The target is an acyltransferase from Micrococcus endophyticus.

Target sequence: MKRLPTLPPKVRARVRAAENRLRSRATGAHVHPTAWVMRSAWIERGATVGAHSFVNRGVEVAAGAVVTRSTEPNGLYAGVPARRVKDLD

Starting minibinder: GRLVRMKADKAFFIFLDLLSIRYDPGNDEETYKRYLSKLEEIGKNPEVREEAERLIEERSEEIEEIPEVREIVRELVEEVLKVLRKGEESQ

Here is the predicted structure of the unmutated complex.
Amino acid sequence: MKRLPTLPPKVRARVRAAENRLRSRATGAHVHPTAWVMRSAWIERGATVGAHSFVNRGVEVAAGAVVTRSTEPNGLYAGVPARRVKDLD
Amino acid sequence: GRLVRMKADKAFFIFLDLLSIRYDPGNDEETYKRYLSKLEEIGKNPEVREEAERLIEERSEEIEEIPEVREIVRELVEEVLKVLRKGEESQ
């Protein structure tokens, strides 16, 4: 496995924005370009992930949920505003 | 159709996860290998494999527009496509 060199912050932000656009198209979600979406996260149809929000590893954001705060790993978040409703581990 | 696309989209999300692991300063080689194994399993279904290949090639172009990551993204695409095709050989 070959690692990327340390990317300048503006470049990392461009990559993150592109990834979030692609996530949004795939599921019909609305993932803000500045949101952080960690590995194994899943964002369901119609969900919204706000600017600077943090979707932690293994988090599922339920359909229609609105995430505007940080999440803890391996949980199901639902509602408006989103709250942890179930452990997934 | 619909189930094929869902599984192909999962393969693309795994591709994004693999790319993200390459940014991570911590070495997580076992997680990387585990994700490759998931791709190999997905590749066992020829309809899903073909759709996954199409989605990954098409969608990665947007990330490849960023010069600083273009080569690594292309390398990852090649690796992922090989793994998806390995699923066929395992059948």

All structures and outcomes here are computed, not measured.

## E29W + E75F

The reference, the best design so far, is initially the starting minibinder. Its E29, in helix 2, rests on target M1, and E75, in helix 4, forms a salt bridge with target K2. Is E29W + E75F a good or bad idea for binding?

Prediction: a bad idea; binding drops. W29 still touches M1, but F75 finds no steady partner, and binder I21 and Y35 lose packing. The missing salt bridge may matter, though neither mutation is tested alone.

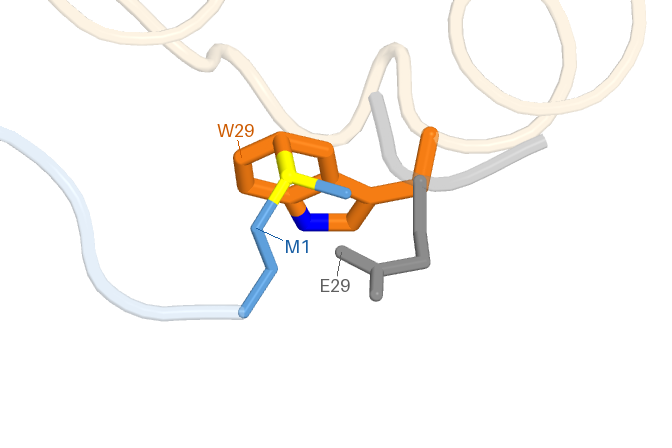
E29W beside target M1, with the old side chain gray, the new one orange and target residues blue. In every panel, a dashed line is a polar contact in that particular model; the description keeps to bonds found in a majority of the models.

## D28E

Binder loop residue D28 only grazes target R3. What is the binding outcome of D28E?

Prediction: a large reduction. The mutant has no reliable docked structure. So faint a contact does not explain why one extra methylene costs this much.

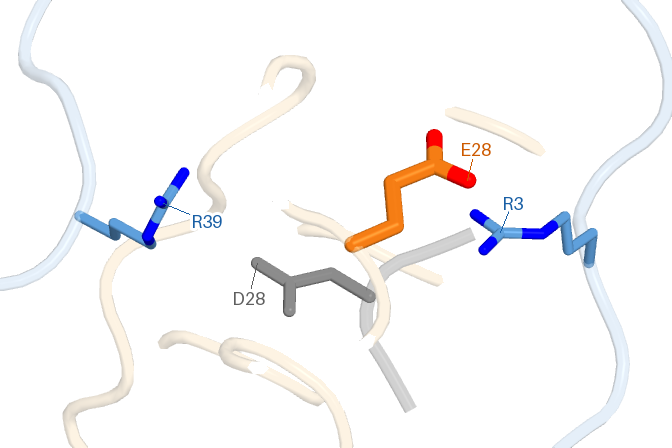
D28E laid onto the reference's pose, with target R3 and R39.

## R22Y

Binder R22, in helix 1, hydrogen-bonds to the backbone of target K2 and pairs backbone to backbone with target L4. True or false: R22Y changes binding very little.

Prediction: true. Y22 lies against K2 instead, while binder D24 and Y35 each lose a contact. New packing may offset these losses. The reference keeps R22.

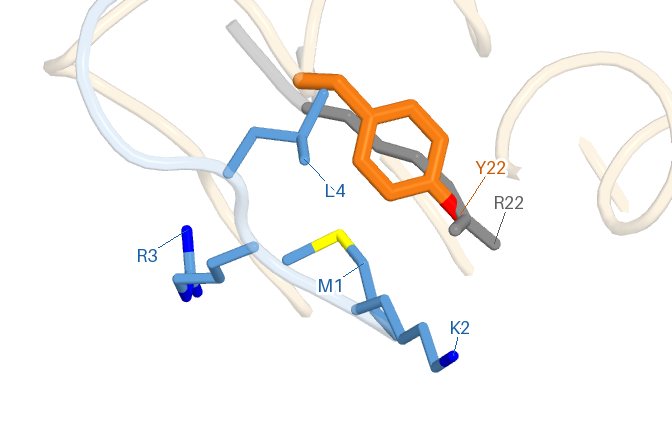
R22Y with target M1, K2, R3 and L4.

## R22E

R22E reverses the charge of that same partner of target K2 and L4. Does this mutant bind more tightly than the reference?

Prediction: no, less tightly. E22 keeps the L4 backbone bond and touches target M1 and L4, but the K2 bond goes, as does binder D24's bond to target R3. Tyrosine tolerated both losses, so they are not a full explanation.

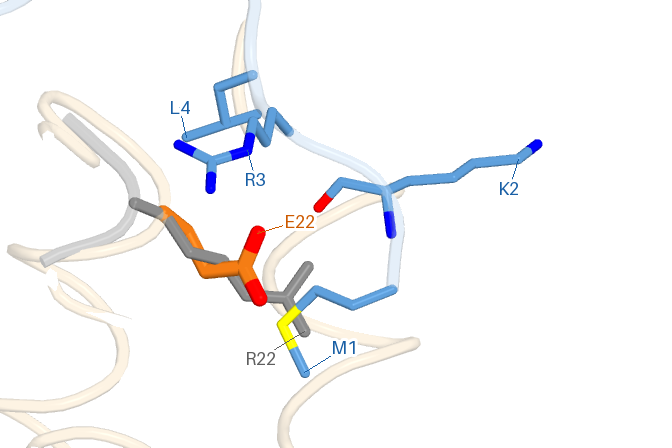
R22E with target residues M1 through L4.

## D17Y + E62Q

Binder D17, in helix 1, sits against target R39 and hydrogen-bonds to the S40 backbone. Binder E62, in helix 3, forms salt bridges with target R21 and R25. Is binding lost with D17Y + E62Q?

Prediction: yes, it declines steeply. Y17 bonds to the target's A41 backbone instead, Q62 merely touches target L22, and binder D24 and Y35 lose their holds. Removing two acids from an arginine-rich surface is probably costly, but their shares are unknown.

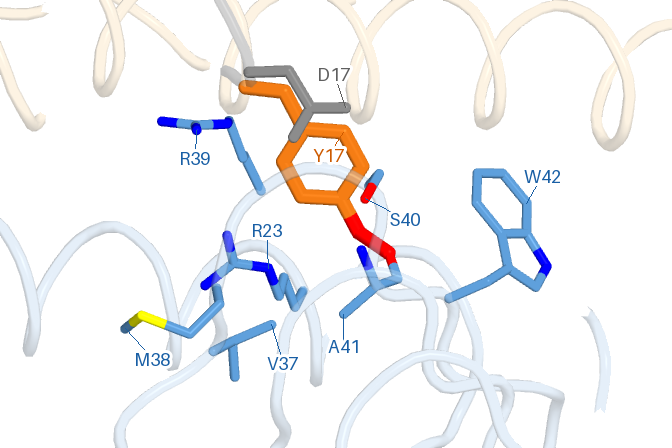
D17Y with target R23 and V37 through W42.

## D17L

D17L alone replaces the acid beside target R39 and S40 with a similarly shaped nonpolar residue. Does it improve binding?

Prediction: no, it is a major regression. No convincing complex emerges. Leucine's side chain cannot accept a backbone hydrogen bond or complement arginine, suggesting that aspartate's chemistry matters here.

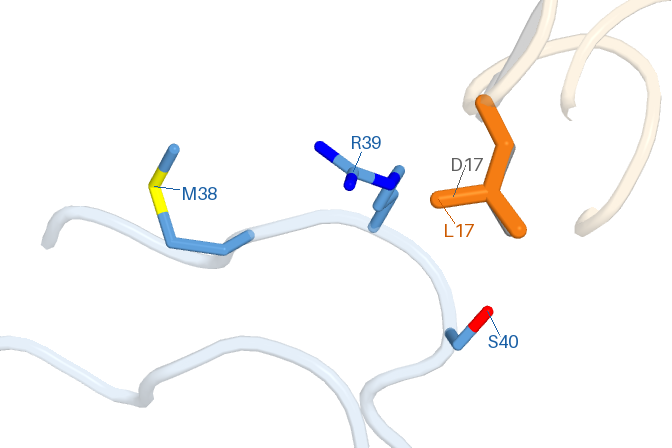
D17L laid onto the reference's pose, with target M38, R39 and S40.

## R5N + D17R

Binder R5, in helix 1, has no lasting target contact, while D17 meets target R39 and S40. Good idea or bad idea: R5N + D17R?

Prediction: bad idea; binding falls sharply. The binder's placement becomes uncertain. R17 would put positive charge beside R39, a plausible cause, although R5N may contribute.

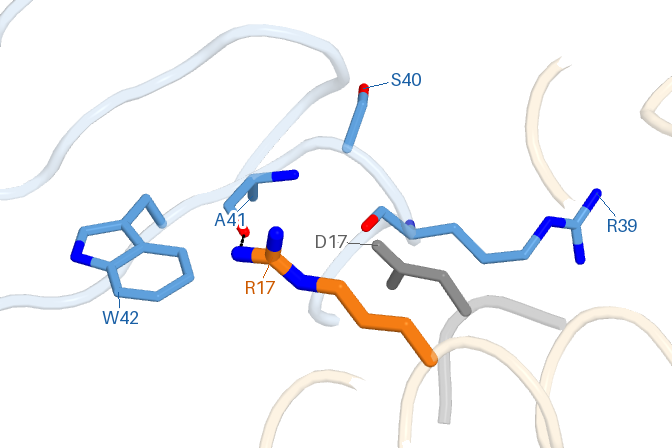
D17R with target R39, S40, A41 and W42.

## D9N

Binder D9, in helix 1, just brushes target A26. What does D9N do to binding?

Prediction: it brings an improvement. N9 hydrogen-bonds to the A26 backbone, probably because an amide can donate to a carbonyl and a carboxylate cannot. The gain comes despite binder F13 leaving target T27 and binder E75 losing its salt bridge. This mutant becomes the reference.

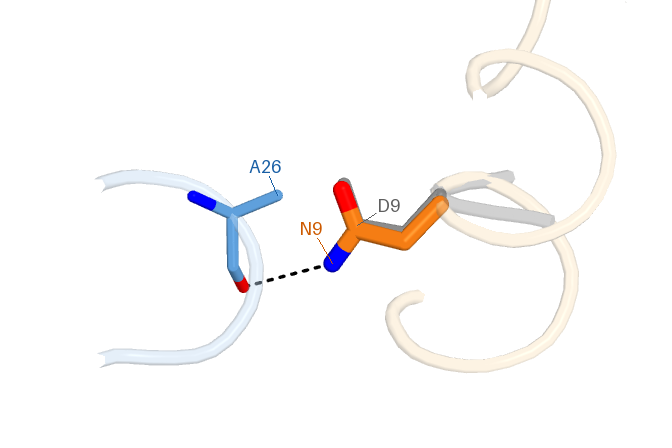
D9N beside target A26.

## F13D

Binder F13, in helix 1, nestles against target R23, A26 and W42. True or false: F13D leaves binding nearly unchanged.

Prediction: false; binding deteriorates badly. D13 forms a salt bridge with R23 and still touches W42, but leaves A26. A charge pair apparently cannot replace the ring's broad nonpolar surface.

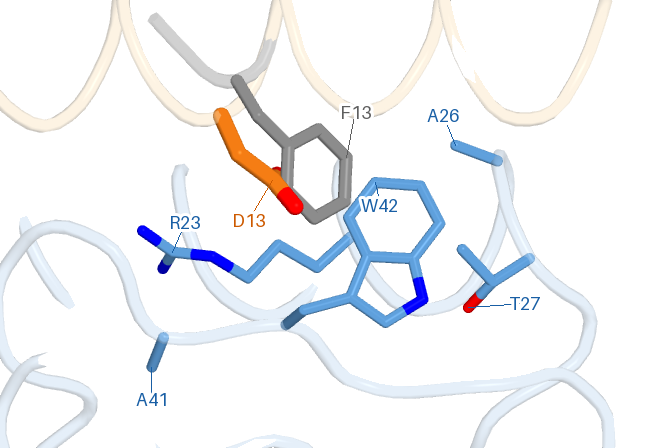
F13D with target R23, A26, T27, A41 and W42.

## Y35L

Binder Y35, in helix 2, leans on target R39 and hydrogen-bonds to both R39 and S40. Does the Y35L mutant hold the target more tightly?

Prediction: no, less tightly. L35 makes no persistent target contact, likely because it lacks tyrosine's reach and hydroxyl.

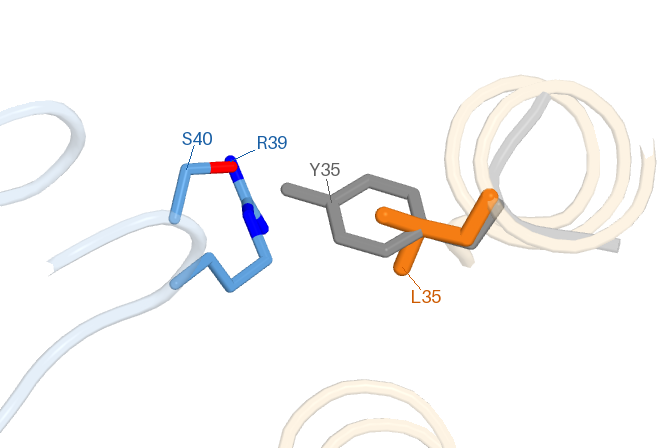
Y35L with target R39 and S40.

## D17R + N27G

Binder D17 engages target R39 and S40, and the backbone of binder loop residue N27 hydrogen-bonds to target R3. Is binding lost with D17R + N27G?

Prediction: yes, it declines severely. No dependable binding arrangement appears. Glycine may loosen the loop, but every mutant lacking D17 has fared much worse, which points toward the missing aspartate.

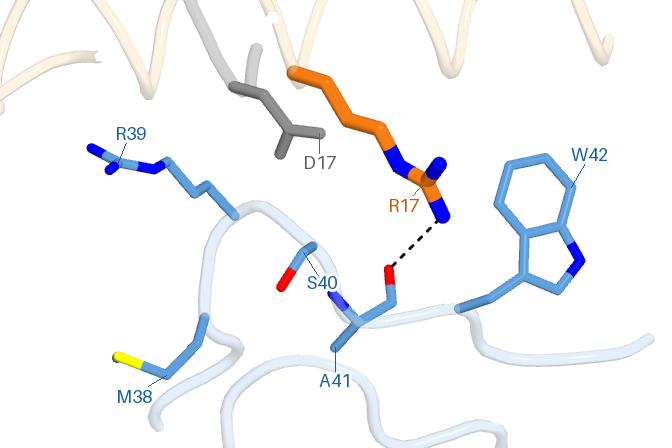
D17R with target residues M38 through W42.

## S20Q + V69I

Binder S20, in helix 1, has no regular target partner. Binder V69, in the loop before helix 4, touches target L7 and V15. Is S20Q + V69I an improvement in binding?

Prediction: yes, an improvement. Q20 hydrogen-bonds to the target backbone at V37 and R39 and rests on M38. I69 keeps valine's partners, and binder F13 regains target T27. Glutamine's reach and isoleucine's extra bulk could both help. Both mutations enter the reference.

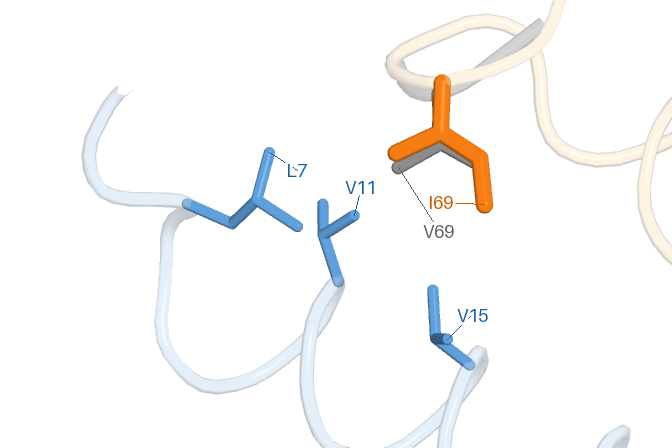
V69I with target L7, V11 and V15.

## F13T + I66W

Binder F13 now covers target R23, T27 and W42, while binder loop residue I66 contacts target R14 and V15. Would F13T + I66W be a good or bad idea for binding?

Prediction: a bad idea; binding drops a long way. T13 retains only W42, W66 adds target A18, and binder E29 and Y35 each lose a hydrogen bond. The result echoes F13D, suggesting the missing ring is costly, but tryptophan's own effect is unresolved.

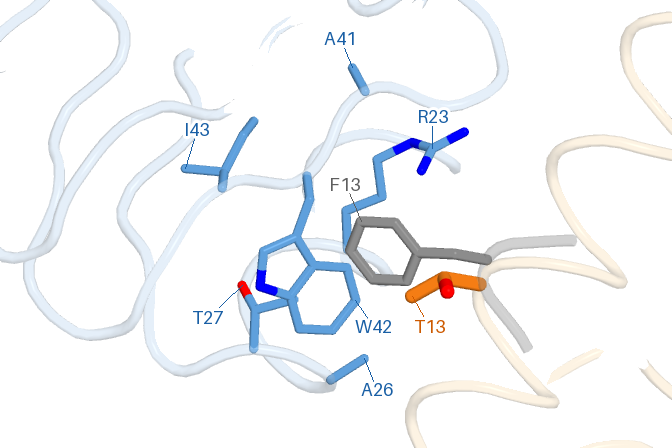
F13T with target R23, A26, T27, A41, W42 and I43.

## R22F

In the current reference, binder R22 holds target L4 through a backbone-to-backbone hydrogen bond. What is the binding outcome of R22F?

Prediction: a reduction. F22 keeps that bond and adds packing with target M1, K2 and L4, while binder I21 leaves target R39. The contacts do not clearly explain why tyrosine was tolerated, albeit in an earlier reference, and phenylalanine is not.

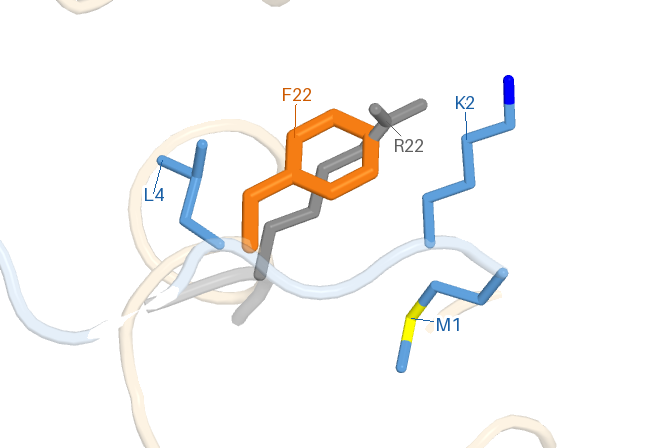
R22F with target M1, K2 and L4.

## K10P

Binder K10, in helix 1, lies against target W42. True or false: K10P makes little difference to binding.

Prediction: false; binding deteriorates. P10 has no steady target contact, and neighboring N9 stops packing against target A26, though binder F13 and R22 each gain a contact. Proline removes the long chain that covered W42 and may distort the helix.

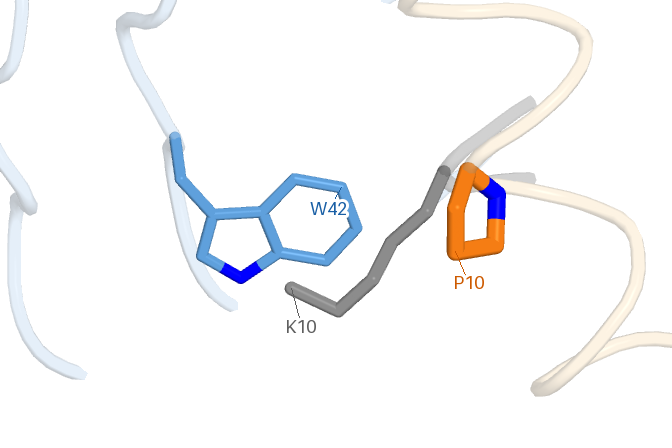
K10P beside target W42.

## I63L + R85E

Binder I63, in helix 3, touches target L22, whereas binder R85, in helix 4, makes no sustained target contact. Does the I63L + R85E mutant bind more tightly than the reference?

Prediction: yes, more tightly. L63 still meets L22, E85 stays out of contact, and binder R22 recovers its bond to the target's K2 backbone. Leucine might fit better, or added negative charge might suit this basic surface; the contacts cannot say which. Both mutations are carried forward.

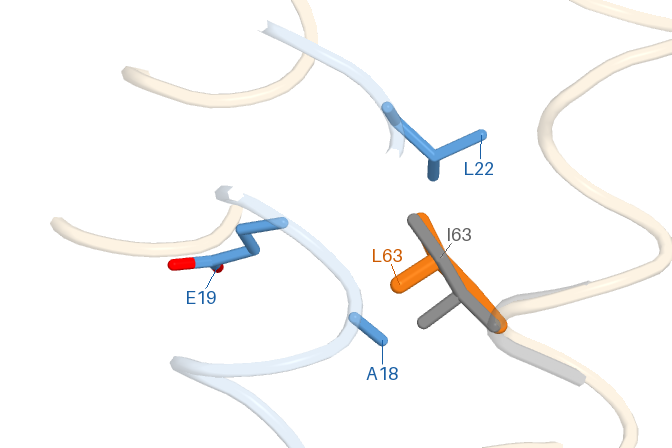
I63L with target A18, E19 and L22.

## N27E

Binder N27 hydrogen-bonds to target R39 and, through its own backbone, to target R3. Is binding lost with N27E?

Prediction: no, it is preserved. E27 keeps the R3 bond and forms a salt bridge with R39. Binder D17 and T31 gain contacts, but Q20 leaves target M38. Swapping one polar link to R39 for another may add little. The reference keeps N27.

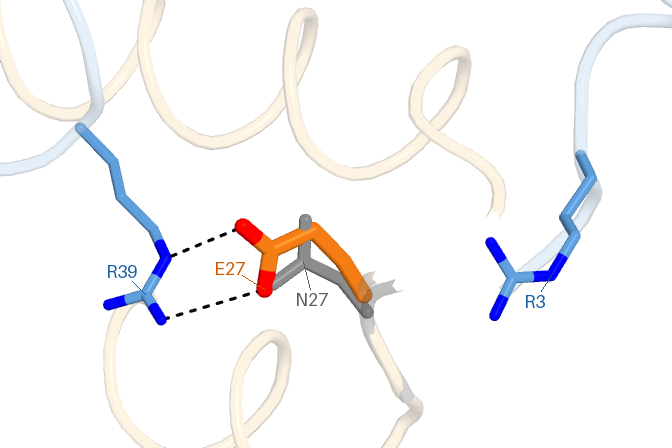
N27E with target R3 and R39.

## What the predictions favor

The best design carries D9N + S20Q + I63L + V69I + R85E. It has a confidently modelled interface and is predicted to bind far better than the start.

Final sequence: GRLVRMKANKAFFIFLDLLQIRYDPGNDEETYKRYLSKLEEIGKNPEVREEAERLIEERSEELEEIPEIREIVRELVEEVLKVLEKGEESQ

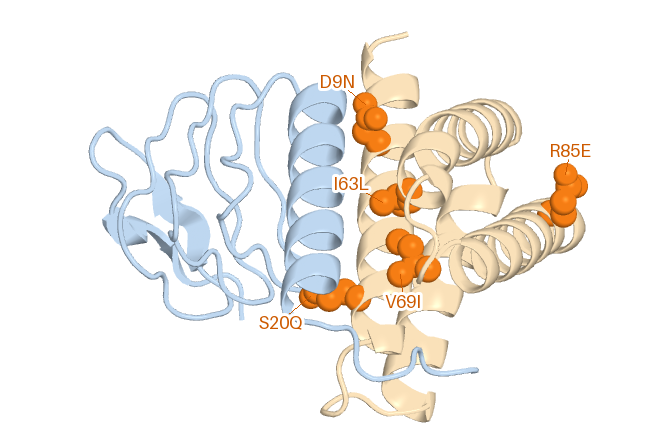
The final complex, with the target pale blue, the binder pale orange and side chains that differ from the start as orange spheres.

Along binder helix 1, the predictions favor asparagine at 9 for the target's A26 backbone, lysine at 10 against target W42, and phenylalanine at 13 across target R23, T27 and W42. Around the target's V37–S40 loop, they favor aspartate at binder position 17, tyrosine at 35 and probably glutamine at 20. Arginine or tyrosine serves at binder position 22.

The best design also sets aliphatic residues at 63, 66 and 69 against the target's L22, V15 and L7, and glutamates at 62 and 75 against target R21, R25 and K2. These positions changed only in pairs, so their individual value is less certain.

The predictions argue against replacing binder D17, shrinking F13 or Y35, putting proline at 10, lengthening D28, or using glutamate or phenylalanine at 22. They also suggest that a new salt bridge or extra packing is not enough by itself to improve binding.